Scientist: A proline in a loop of the target, the bacterial ribosomal protein S18 acetylase RimI-like enzyme, sits among side chains from three helices of an 81-residue minibinder.

The target sequence is: MEIVVNNPSPGDIGWLISIHGKLYAEQFNFDSNFEIAIAKKVLTFLEAPHTFNRLWIASTDNKRVGSIAVSLQHDQTAFVNFLLVKTQYRGYEIARKLLDKVISHSKDNDLETLRLETYSCLESARKLYSKYGFEIYKKNEAVQKYGRTFQQEFRKKTL

The starting binder is: GDELVRLFNELTPEDQKFVEWLAEAAAEGERERVIALLRHVVEDDDALDQALYMMGFEKSDEEDAKKLKEALRALARELEQ

Predicted structure:
């Protein structure tokens, strides 16, 4: 299976928002407020100033299968966002390729730290982040959002 | 100008860094992106919170957010001149 990771094309932003809303409702019973929140976060990301910032879409056989984004924070750390792989395409290879893209981009721009936020209910993502050396540095206890209760984890990796 | 400087001086140190970050980005060739962001965040508290978070800044409380939005409006006016 050949995986291609490219910059966005027309229609990819809408897909990104839709697939996050759909997948989180199906897999984690999040309500529709999550999709609204993602739409707002995507808009903010697209308006955020800096030429470092990247959004990538993964495709195979001309089907969109995953996403990842990275933005520059004021303290020169890279913030990872919007990592998603569709359930039927789940495997270490697609999510790994996406995360490797962010790591390479960050190293090419001389950044030394990556950060991300994840939720306690996202077990597969948490395993991936641990394998990549993302260590928890902060947790928010029982967060009640999107019709669910979960912990927010904030993780960082030194490159 | 003078209005932006006055409003800036009323901000918390964290919010001052945010305004400086945006002003620096505008000066470095990202002017249109900064204007677009400013137009969005001054009218939507959730958008402001998301921008602060995404760029690595602490969330402002309600009173501080009002002061920050006034300074951001002033910055937008200067950039659009």
């Amino acid at each position: 299976m050949e995986i291609v990771v490219n910059n966005p094309s027309p229609g990819d932003i809408g897909w990104l928002i839709s697939i996050h809303g759909k997948l989180y409702a199906e897999q984690f019973n999040f309500d529709s407020n999550f999709e609204i929140a993602i739409a707002k976060k995507v808009l903010t990301f697209l308006e955020a100033p800096h030429t470092f910032n990247r959004l990538w879409i993964a495709s195979t056989d001309n089907k969109r299968v995953g996403s990842i984004a990275v933005s520059l924070q004021h303290d020169q750390t890279a913030f990872v966002n919007f990592l998603l792989v569709k359930t039927q395409y789940r495997g270490y290879e697609i999510a790994r390729k996406l995360l490797d893209k962010v790591i390479s981009h960050s190293k090419d721009n001389d950044l030394e730290t990556l950060r991300l936020e994840t939720y306690s209910c996202l077990e597969s993502a948490r395993k991936l982040y641990s394998k990549y050396g993302f260590e928890i540095y902060k947790k928010n206890e029982a967060v009640q959002k999107y019709g669910r209760t979960f912990q927010q984890e904030f993780r960082k990796k030194t490159l | 100008g003078d209005e932006l400087v006055r409003l800036f001086n009323e901000l918390t140190p964290e919010d001052q860094k945010f305004v400086e970050w945006l002003a620096e980005a505008a000066a470095e060739g990202e002017r249109e992106r900064v204007i677009a962001l400013l137009r969005h965040v001054v009218e939507d508290d959730d958008a402001l919170d998301q921008a602060l978070y995404m760029m690595g800044f602490e969330k402002s409380d309600e009173e501080d957010a009002k002061k920050l939005k006034e300074a951001l409006r002033a910055l937008a006016r200067e950039l659009e001149q």

What surrounds that proline?

Colleague: It is target Pro49. To one side, the binder meets a target helix running from Lys40 to Glu47, and to the other, target Leu72, Gln73 and His74. All structures and outcomes here come from computation, not from experiment. Each mutant is compared with the best design so far, the baseline.

Scientist: Would you expect Glu30→Met to loosen the binder's hold on the target?

Colleague: No, it is predicted to tighten it, and Met30 enters the baseline. Both side chains reach from the binder's third helix to target Pro49, but methionine also touches target Thr51. A nonpolar chain may suit the proline ring better in this setting.

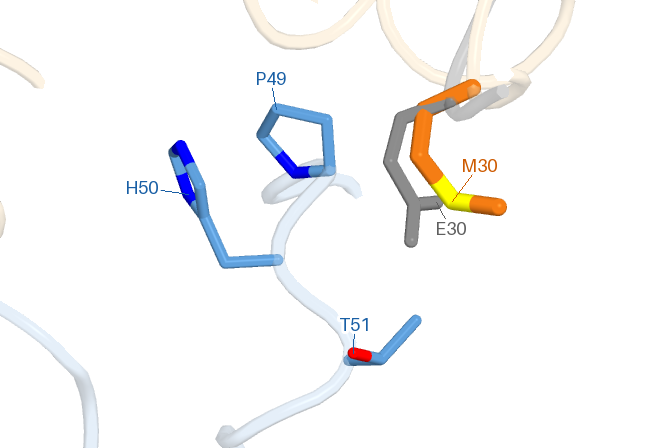
Glu30→Met near target Pro49, His50 and Thr51, with the old side chain gray, the new one orange and target residues blue. Here and below, any dashes link polar atoms that lie close in one sampled model; the text counts only contacts that most of the models share.

Scientist: Will the target be bound less tightly after Leu37→Phe/Ala51→Met/Met55→His/Gly56→Leu?

Colleague: Yes, far less tightly by prediction, with no reliable pose. In the baseline, Leu37 rests on target Glu47, Ala51 grazes target Thr44, and Met55 and Gly56 make backbone hydrogen bonds with target His74. Added bulk may disrupt this close fit, but no single change can be blamed.

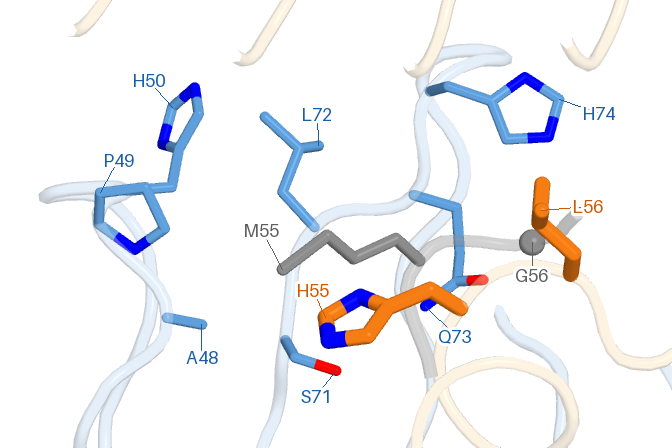
Met55→His/Gly56→Leu near target Ala48 to His50 and Ser71 to His74.

Scientist: Can Trp21→Phe/Gln50→Ile be regarded as beneficial for engaging the target?

Colleague: Yes, the pair is computed to be beneficial, and both are kept. Phe21, in the second helix, gives up tryptophan's hydrogen bond to target His50 but still lies against target His50, Leu72, Gln73 and His74. Ile50, in the fourth, retains glutamine's contacts with target Lys41 and Thr44 and adds Lys40. Lysine's long carbon chain offers a plausible surface for isoleucine.

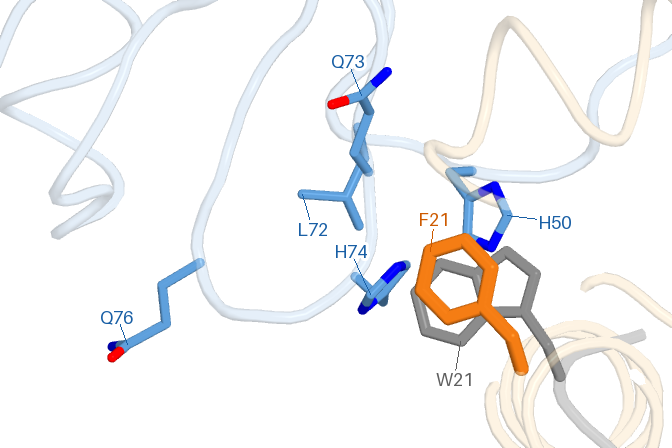
Trp21→Phe beside target His50, Leu72, Gln73 and His74.

Scientist: Is Lys17→Arg/Ala25→Gly/His40→Arg/Met55→Phe an upgrade or a downgrade?

Colleague: A predicted upgrade, and all four carry forward. Arg40 replaces histidine's hydrogen bond to target Glu47 with a salt bridge, and hydrogen-bonds to target Thr44. Phe55 keeps the backbone bond to target His74 while covering target Thr44, Ala48 and Pro49. Arg17 just reaches target His74, and Gly25 has less contact with target Pro49 than alanine does. The charge pairing is an attractive explanation, but it isn't tested alone.

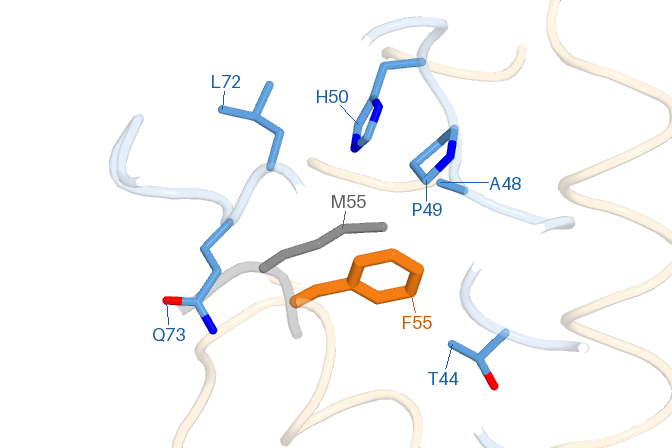
Met55→Phe among target Thr44, Ala48, Pro49 and His50.

Scientist: Would Phe21→Leu/Asp44→Asn/Asp46→Asn/Phe57→Gln loosen the hold?

Colleague: Yes, the modelled hold loosens greatly. Both aspartates lose their salt bridges to target Lys40, leaving a hydrogen bond from Asn46. Leu21 keeps target His74 but loses Pro49 and His50, and Gln57 only skims the His74 that Phe57 leans on. Lost charge and lost aromatic surface could both contribute.

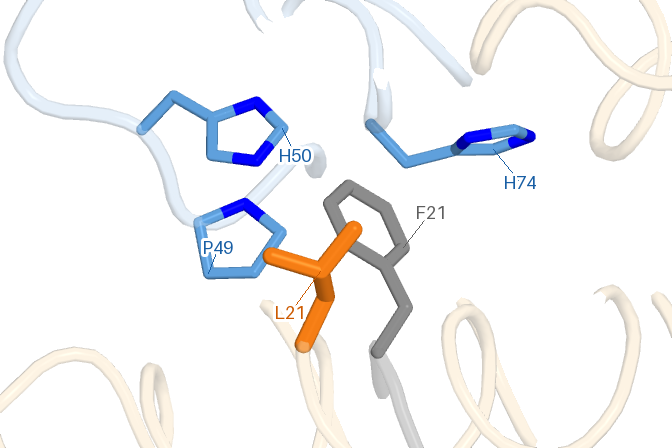
Phe21→Leu beside target Pro49, His50 and His74.

Scientist: Is the target held less tightly after Asp46→Gln/Ile50→Asn/Tyr53→Met/Met54→Trp?

Colleague: Yes, predicted binding is much weaker, and the binder cannot be placed with confidence. These fourth-helix changes remove the charge facing target Lys40, the nonpolar chain against target Lys40 and Lys41, and the hydroxyl near target Glu117. Tryptophan may also be too big where Met54 meets target Thr44 and Phe45.

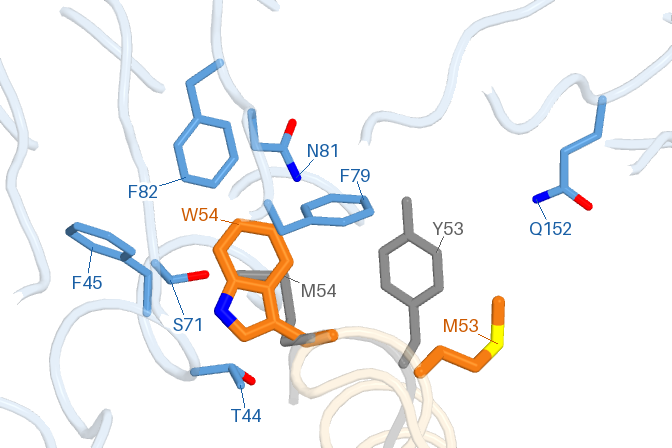
Tyr53→Met/Met54→Trp near target Thr44, Phe45, Phe79 and Asn81.

Scientist: Does Leu22→Met/Tyr53→Ile/Gly56→Leu/Phe57→Tyr benefit engagement?

Colleague: No, it is predicted to be highly detrimental, and no trustworthy complex emerges. Baseline Leu22 brushes target Pro49, Tyr53 hydrogen-bonds to target Glu117, and Gly56 and Phe57 meet target His74. Isoleucine cannot supply that side-chain bond, and the binder's loop may need glycine's flexibility, though neither cause is isolated.

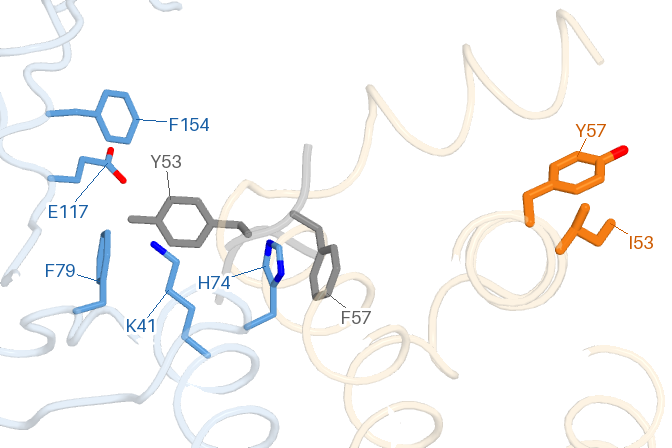
Tyr53→Ile/Phe57→Tyr, laid onto the baseline pose, near target Lys41, His74, Phe79 and Glu117.

Scientist: For binding, is Val34→Ala/Tyr53→His a step up or down?

Colleague: A step up in the predictions, and it becomes the baseline. Ala34 still touches target Pro49. His53 keeps the hydrogen bond to target Glu117 while shedding tyrosine's packing against target Lys41 and Phe79. Elsewhere, Arg17 settles onto target His74, and Phe21 gains a backbone hydrogen bond with target His50. Smaller side chains may let the binder seat better.

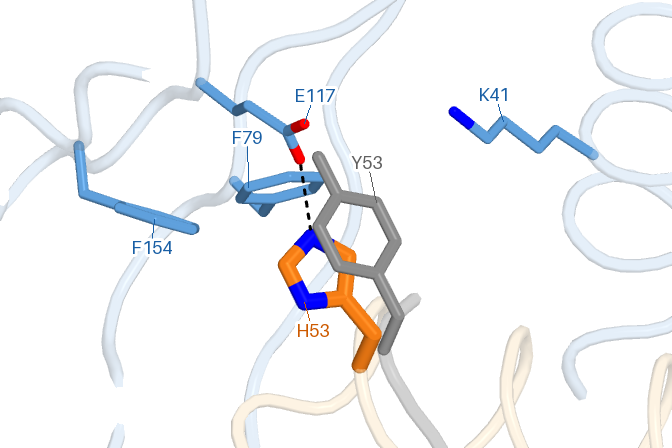
Tyr53→His near target Lys41, Phe79, Glu117 and Phe154.

Scientist: Would you expect Ile35→Thr/Asp45→Pro to weaken the grip?

Colleague: Yes, the computed grip weakens. Neither position steadily touches the target before or after, so direct contacts don't explain it, although Arg17 loses its packing against target His74. The changes may disturb the binder's own helices.

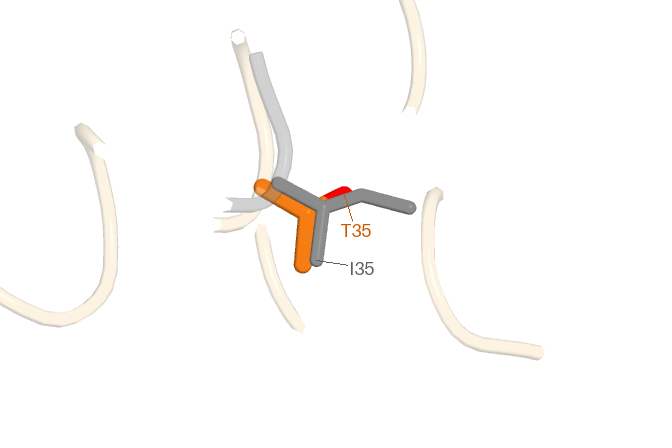
Ile35→Thr, with no target residue close enough to draw.

Scientist: Will binding be less tight with Phe21→Tyr alone?

Colleague: Yes, it is expected to be less tight. Tyr21 gains a hydrogen bond to the backbone of target Leu72 but stops packing against that residue. Arg17 loses its packing on target His74, and Arg33 its bond to the backbone of target Leu46. Accommodating the hydroxyl seems to cost more than its bond returns.

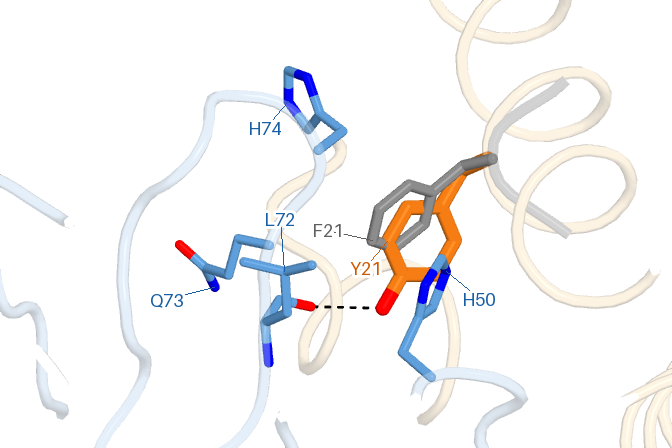
Phe21→Tyr beside target His50, Leu72, Gln73 and His74.

Scientist: Can Ala36→Ile/Phe55→Met be called beneficial?

Colleague: No, it is predicted to be about neutral, so the baseline stands. Ile36 touches target Glu47 as alanine does. Met55 matches phenylalanine's contacts with target Ala48 and His50 and keeps the backbone bond to target His74. Either nonpolar side chain appears adequate there.

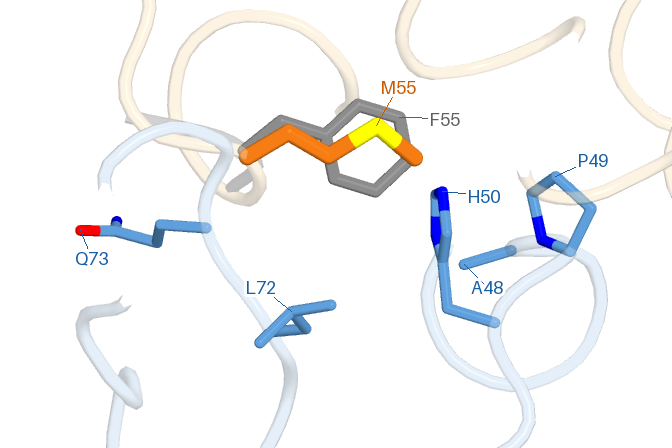
Phe55→Met near target Ala48, Pro49 and His50.

Scientist: Is Leu37→Pro/His53→Tyr an upgrade or a downgrade?

Colleague: A large predicted downgrade, with the binder's placement left uncertain. Earlier baselines accommodate Tyr53, which bonds to target Glu117 as histidine does, so suspicion falls on Pro37. It replaces a leucine lying against target Glu47 and, lacking a backbone amide hydrogen, probably distorts the third helix.

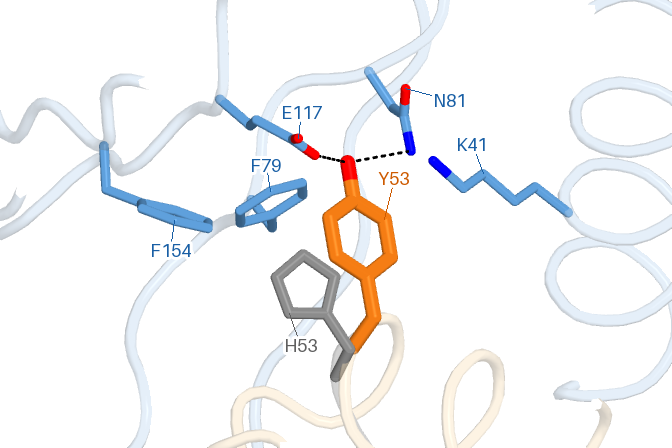
His53→Tyr near target Lys41, Phe79, Asn81 and Glu117.

Scientist: Would the reversal Met30→Glu loosen the hold?

Colleague: No, the modelled hold is essentially unchanged, and Met30 stays. Glu30 trades packing against target Pro49 and Thr51 for a backbone bond with that proline, while Arg17 gains a hydrogen bond to target Hisse74. Methionine's earlier advantage apparently depends on the surrounding design.

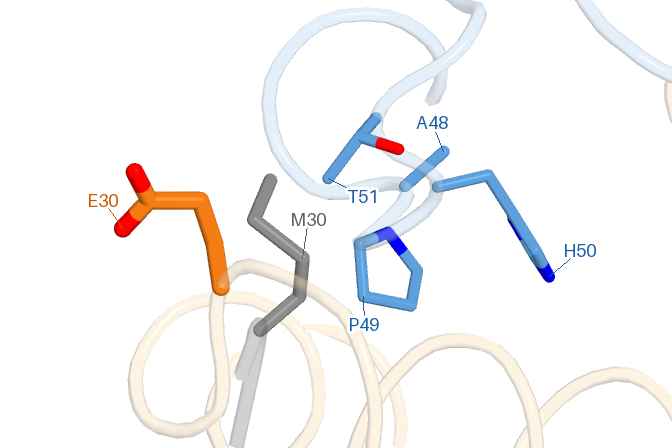
Met30→Glu beside target Ala48, Pro49, His50 and Thr51.

Scientist: Will the target be bound less tightly after Gly25→Ser?

Colleague: Yes, far less tightly, according to the prediction. Gly25, in the second helix, only grazes target Pro49 and His50, whereas serine presses on the first and hydrogen-bonds to the second. Yet Phe21 loses its backbone bond with target His50, Arg33 its bond to target Leu46, and Arg17 its packing on target His74. Even a small side chain may push this interface out of alignment.

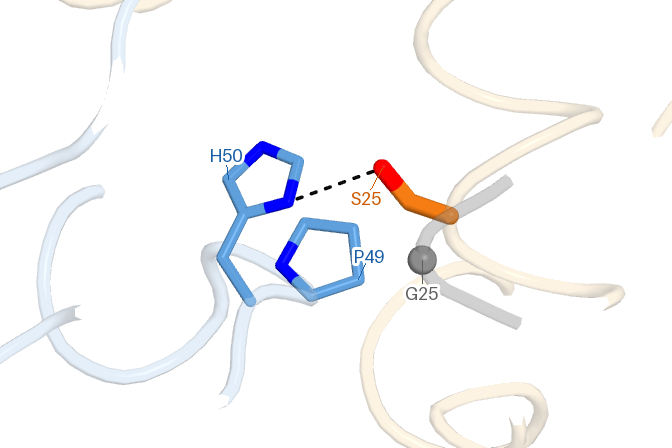
Gly25→Ser beside target Pro49 and His50.

Scientist: Is Gly25→Ile/His53→Tyr helpful for engagement?

Colleague: No, it is computed to be very harmful. Ile25 meets target Ala48, and Phe21 loses both its packing and its backbone bond with target His50. Tyr53 recovers its former contacts with target Lys41 and Phe79. Given the serine result, crowding at binder position 25 is the likelier cause.

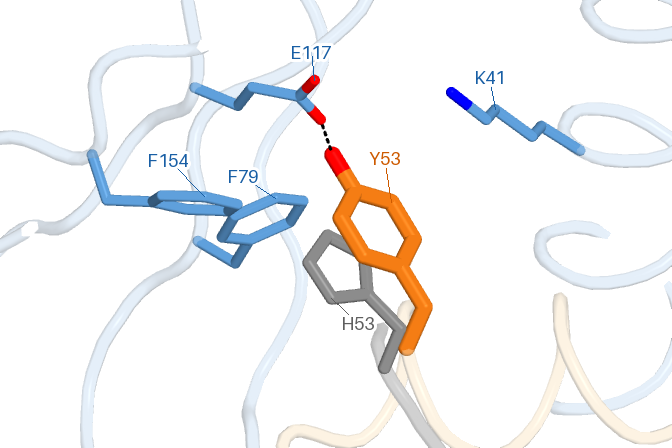
His53→Tyr among target Lys41, Phe79, Glu117 and Phe154.

Scientist: Which way does Phe21→Tyr/Asp46→Ser move binding?

Colleague: It is a predicted downgrade. Ser46 offers target Lys40 a hydrogen bond in place of a salt bridge. Tyr21 again bonds to the backbone of target Leu72, but loses packing along target Leu72 to His74. Tyrosine is unfavorable alone, so serine's share is unclear.

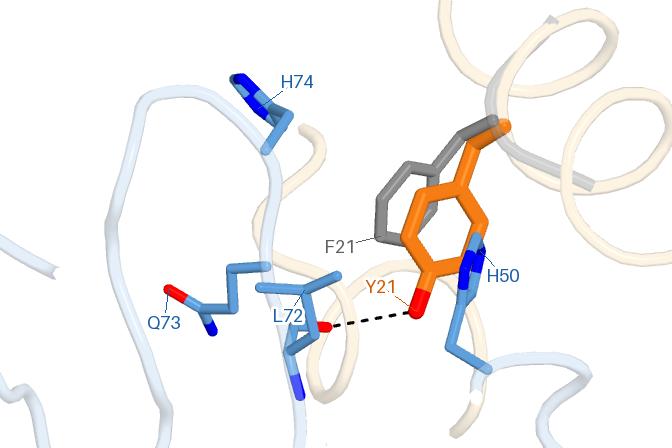
Phe21→Tyr near target His50 and Leu72 to His74.

Scientist: Would you expect Met30→Lys/Ala34→Ile to loosen the hold?

Colleague: Yes, the predicted hold loosens sharply. Lys30 hardly reaches target Pro49 and loses target Thr51. Ile34 still touches the proline, but Leu22 comes off it, and Ala36 leaves target Glu47. Since binder position 30 tolerates glutamate, bulk at 34 is a reasonable suspect, though lysine's positive charge may also matter.

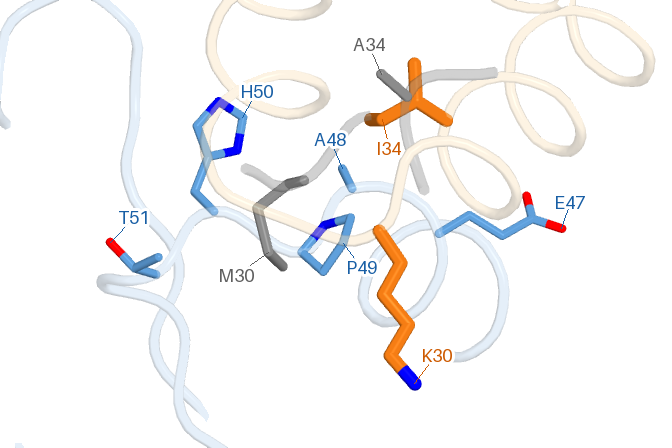
Met30→Lys/Ala34→Ile along target Glu47 to Thr51.

Scientist: Is binding less tight after Arg17→His/Ile50→Ser?

Colleague: Yes, it is modelled as less tight. His17 still touches target His74 but lacks arginine's hydrogen bond to its backbone. Ser50 bonds to target Thr44, giving up isoleucine's packing across target Lys40, Lys41 and Thr44. Both replacements may be too short for their sites.

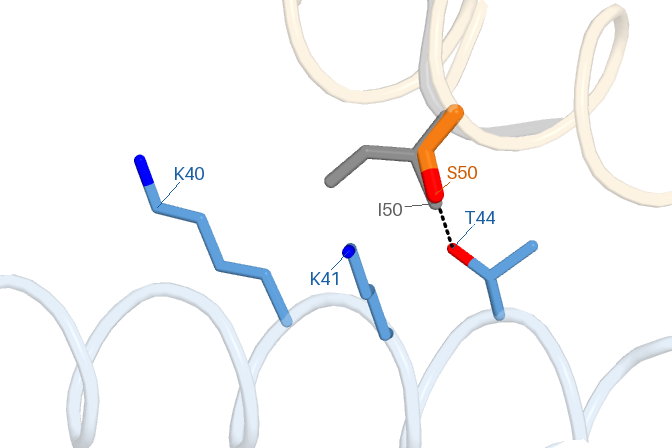
Ile50→Ser beside target Lys40, Lys41 and Thr44.

Scientist: Is the Arg40→Tyr/Ala51→Gln mutant an upgrade or a downgrade?

Colleague: A steep downgrade in predicted binding. Tyr40 stays against target Leu43 but loses the salt bridge to target Glu47 and the hydrogen bond to target Thr44. Gln51 presses on that threonine, which alanine only brushes. Lost charge pairing probably hurts, and crowding may add to it.

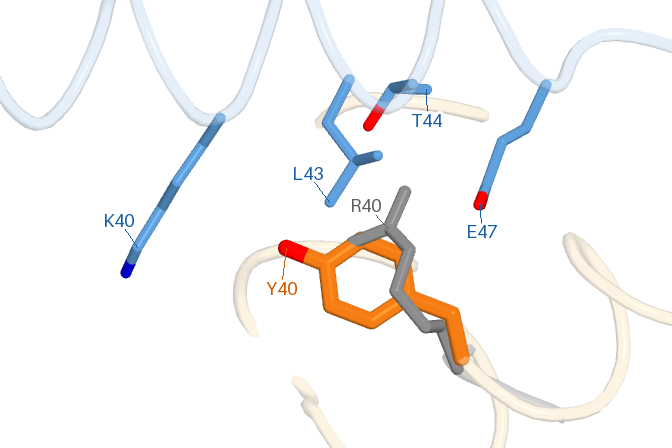
Arg40→Tyr near target Lys40, Leu43, Thr44 and Glu47.

Scientist: Which design comes out best overall?

Colleague: The baseline carrying Lys17→Arg/Trp21→Phe/Ala25→Gly/Glu30→Met/Val34→Ala/His40→Arg/Gln50→Ile/Tyr53→His/Met55→Phe. It is predicted to bind far better than the start, with a confidently modelled interface.

Its sequence is: GDELVRLFNELTPEDQRFVEFLAEGAAEGMRERAIALLRRVVEDDDALDIALHMFGFEKSDEEDAKKLKEALRALARELEQ

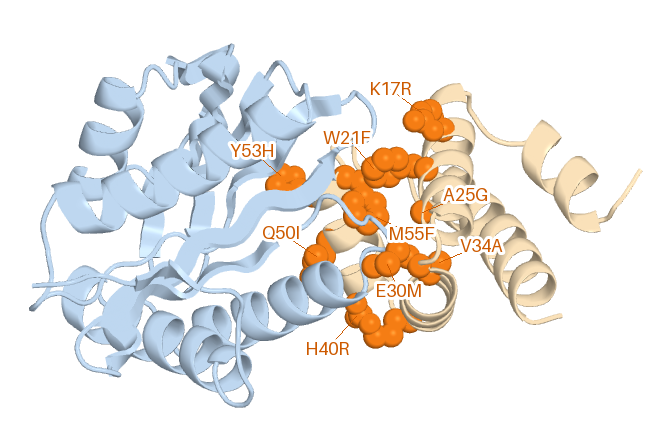
The whole final complex, with the target pale blue, the binder pale orange and side chains that differ from the start as orange spheres.

Scientist: So what does this target want from a binder?

Colleague: Around target Pro49 and His50, the predictions favor a close, mostly nonpolar fit, with glycine at binder position 25, phenylalanine at 21 and probably a small residue at 34. Binder position 30 accepts methionine or glutamate, and 55 phenylalanine or methionine.

Along the target helix, they favor complementary charges, with Arg40 facing target Glu47 and Asp46 facing target Lys40, and nonpolar packing from Leu37, Ile50 and Met54. Target His74 is met by Arg17, Phe57 and the backbone at binder positions 55 and 56, while His53 supplies a hydrogen bond to target Glu117. These preferences rest on grouped changes, so they are less certain individually.

The predictions argue against bulk at binder positions 25 and probably 56, proline within the third helix, and removing the paired charges. They also disfavor hydroxyls at binder positions 21 and 25, where a new hydrogen bond comes at the expense of the surrounding fit.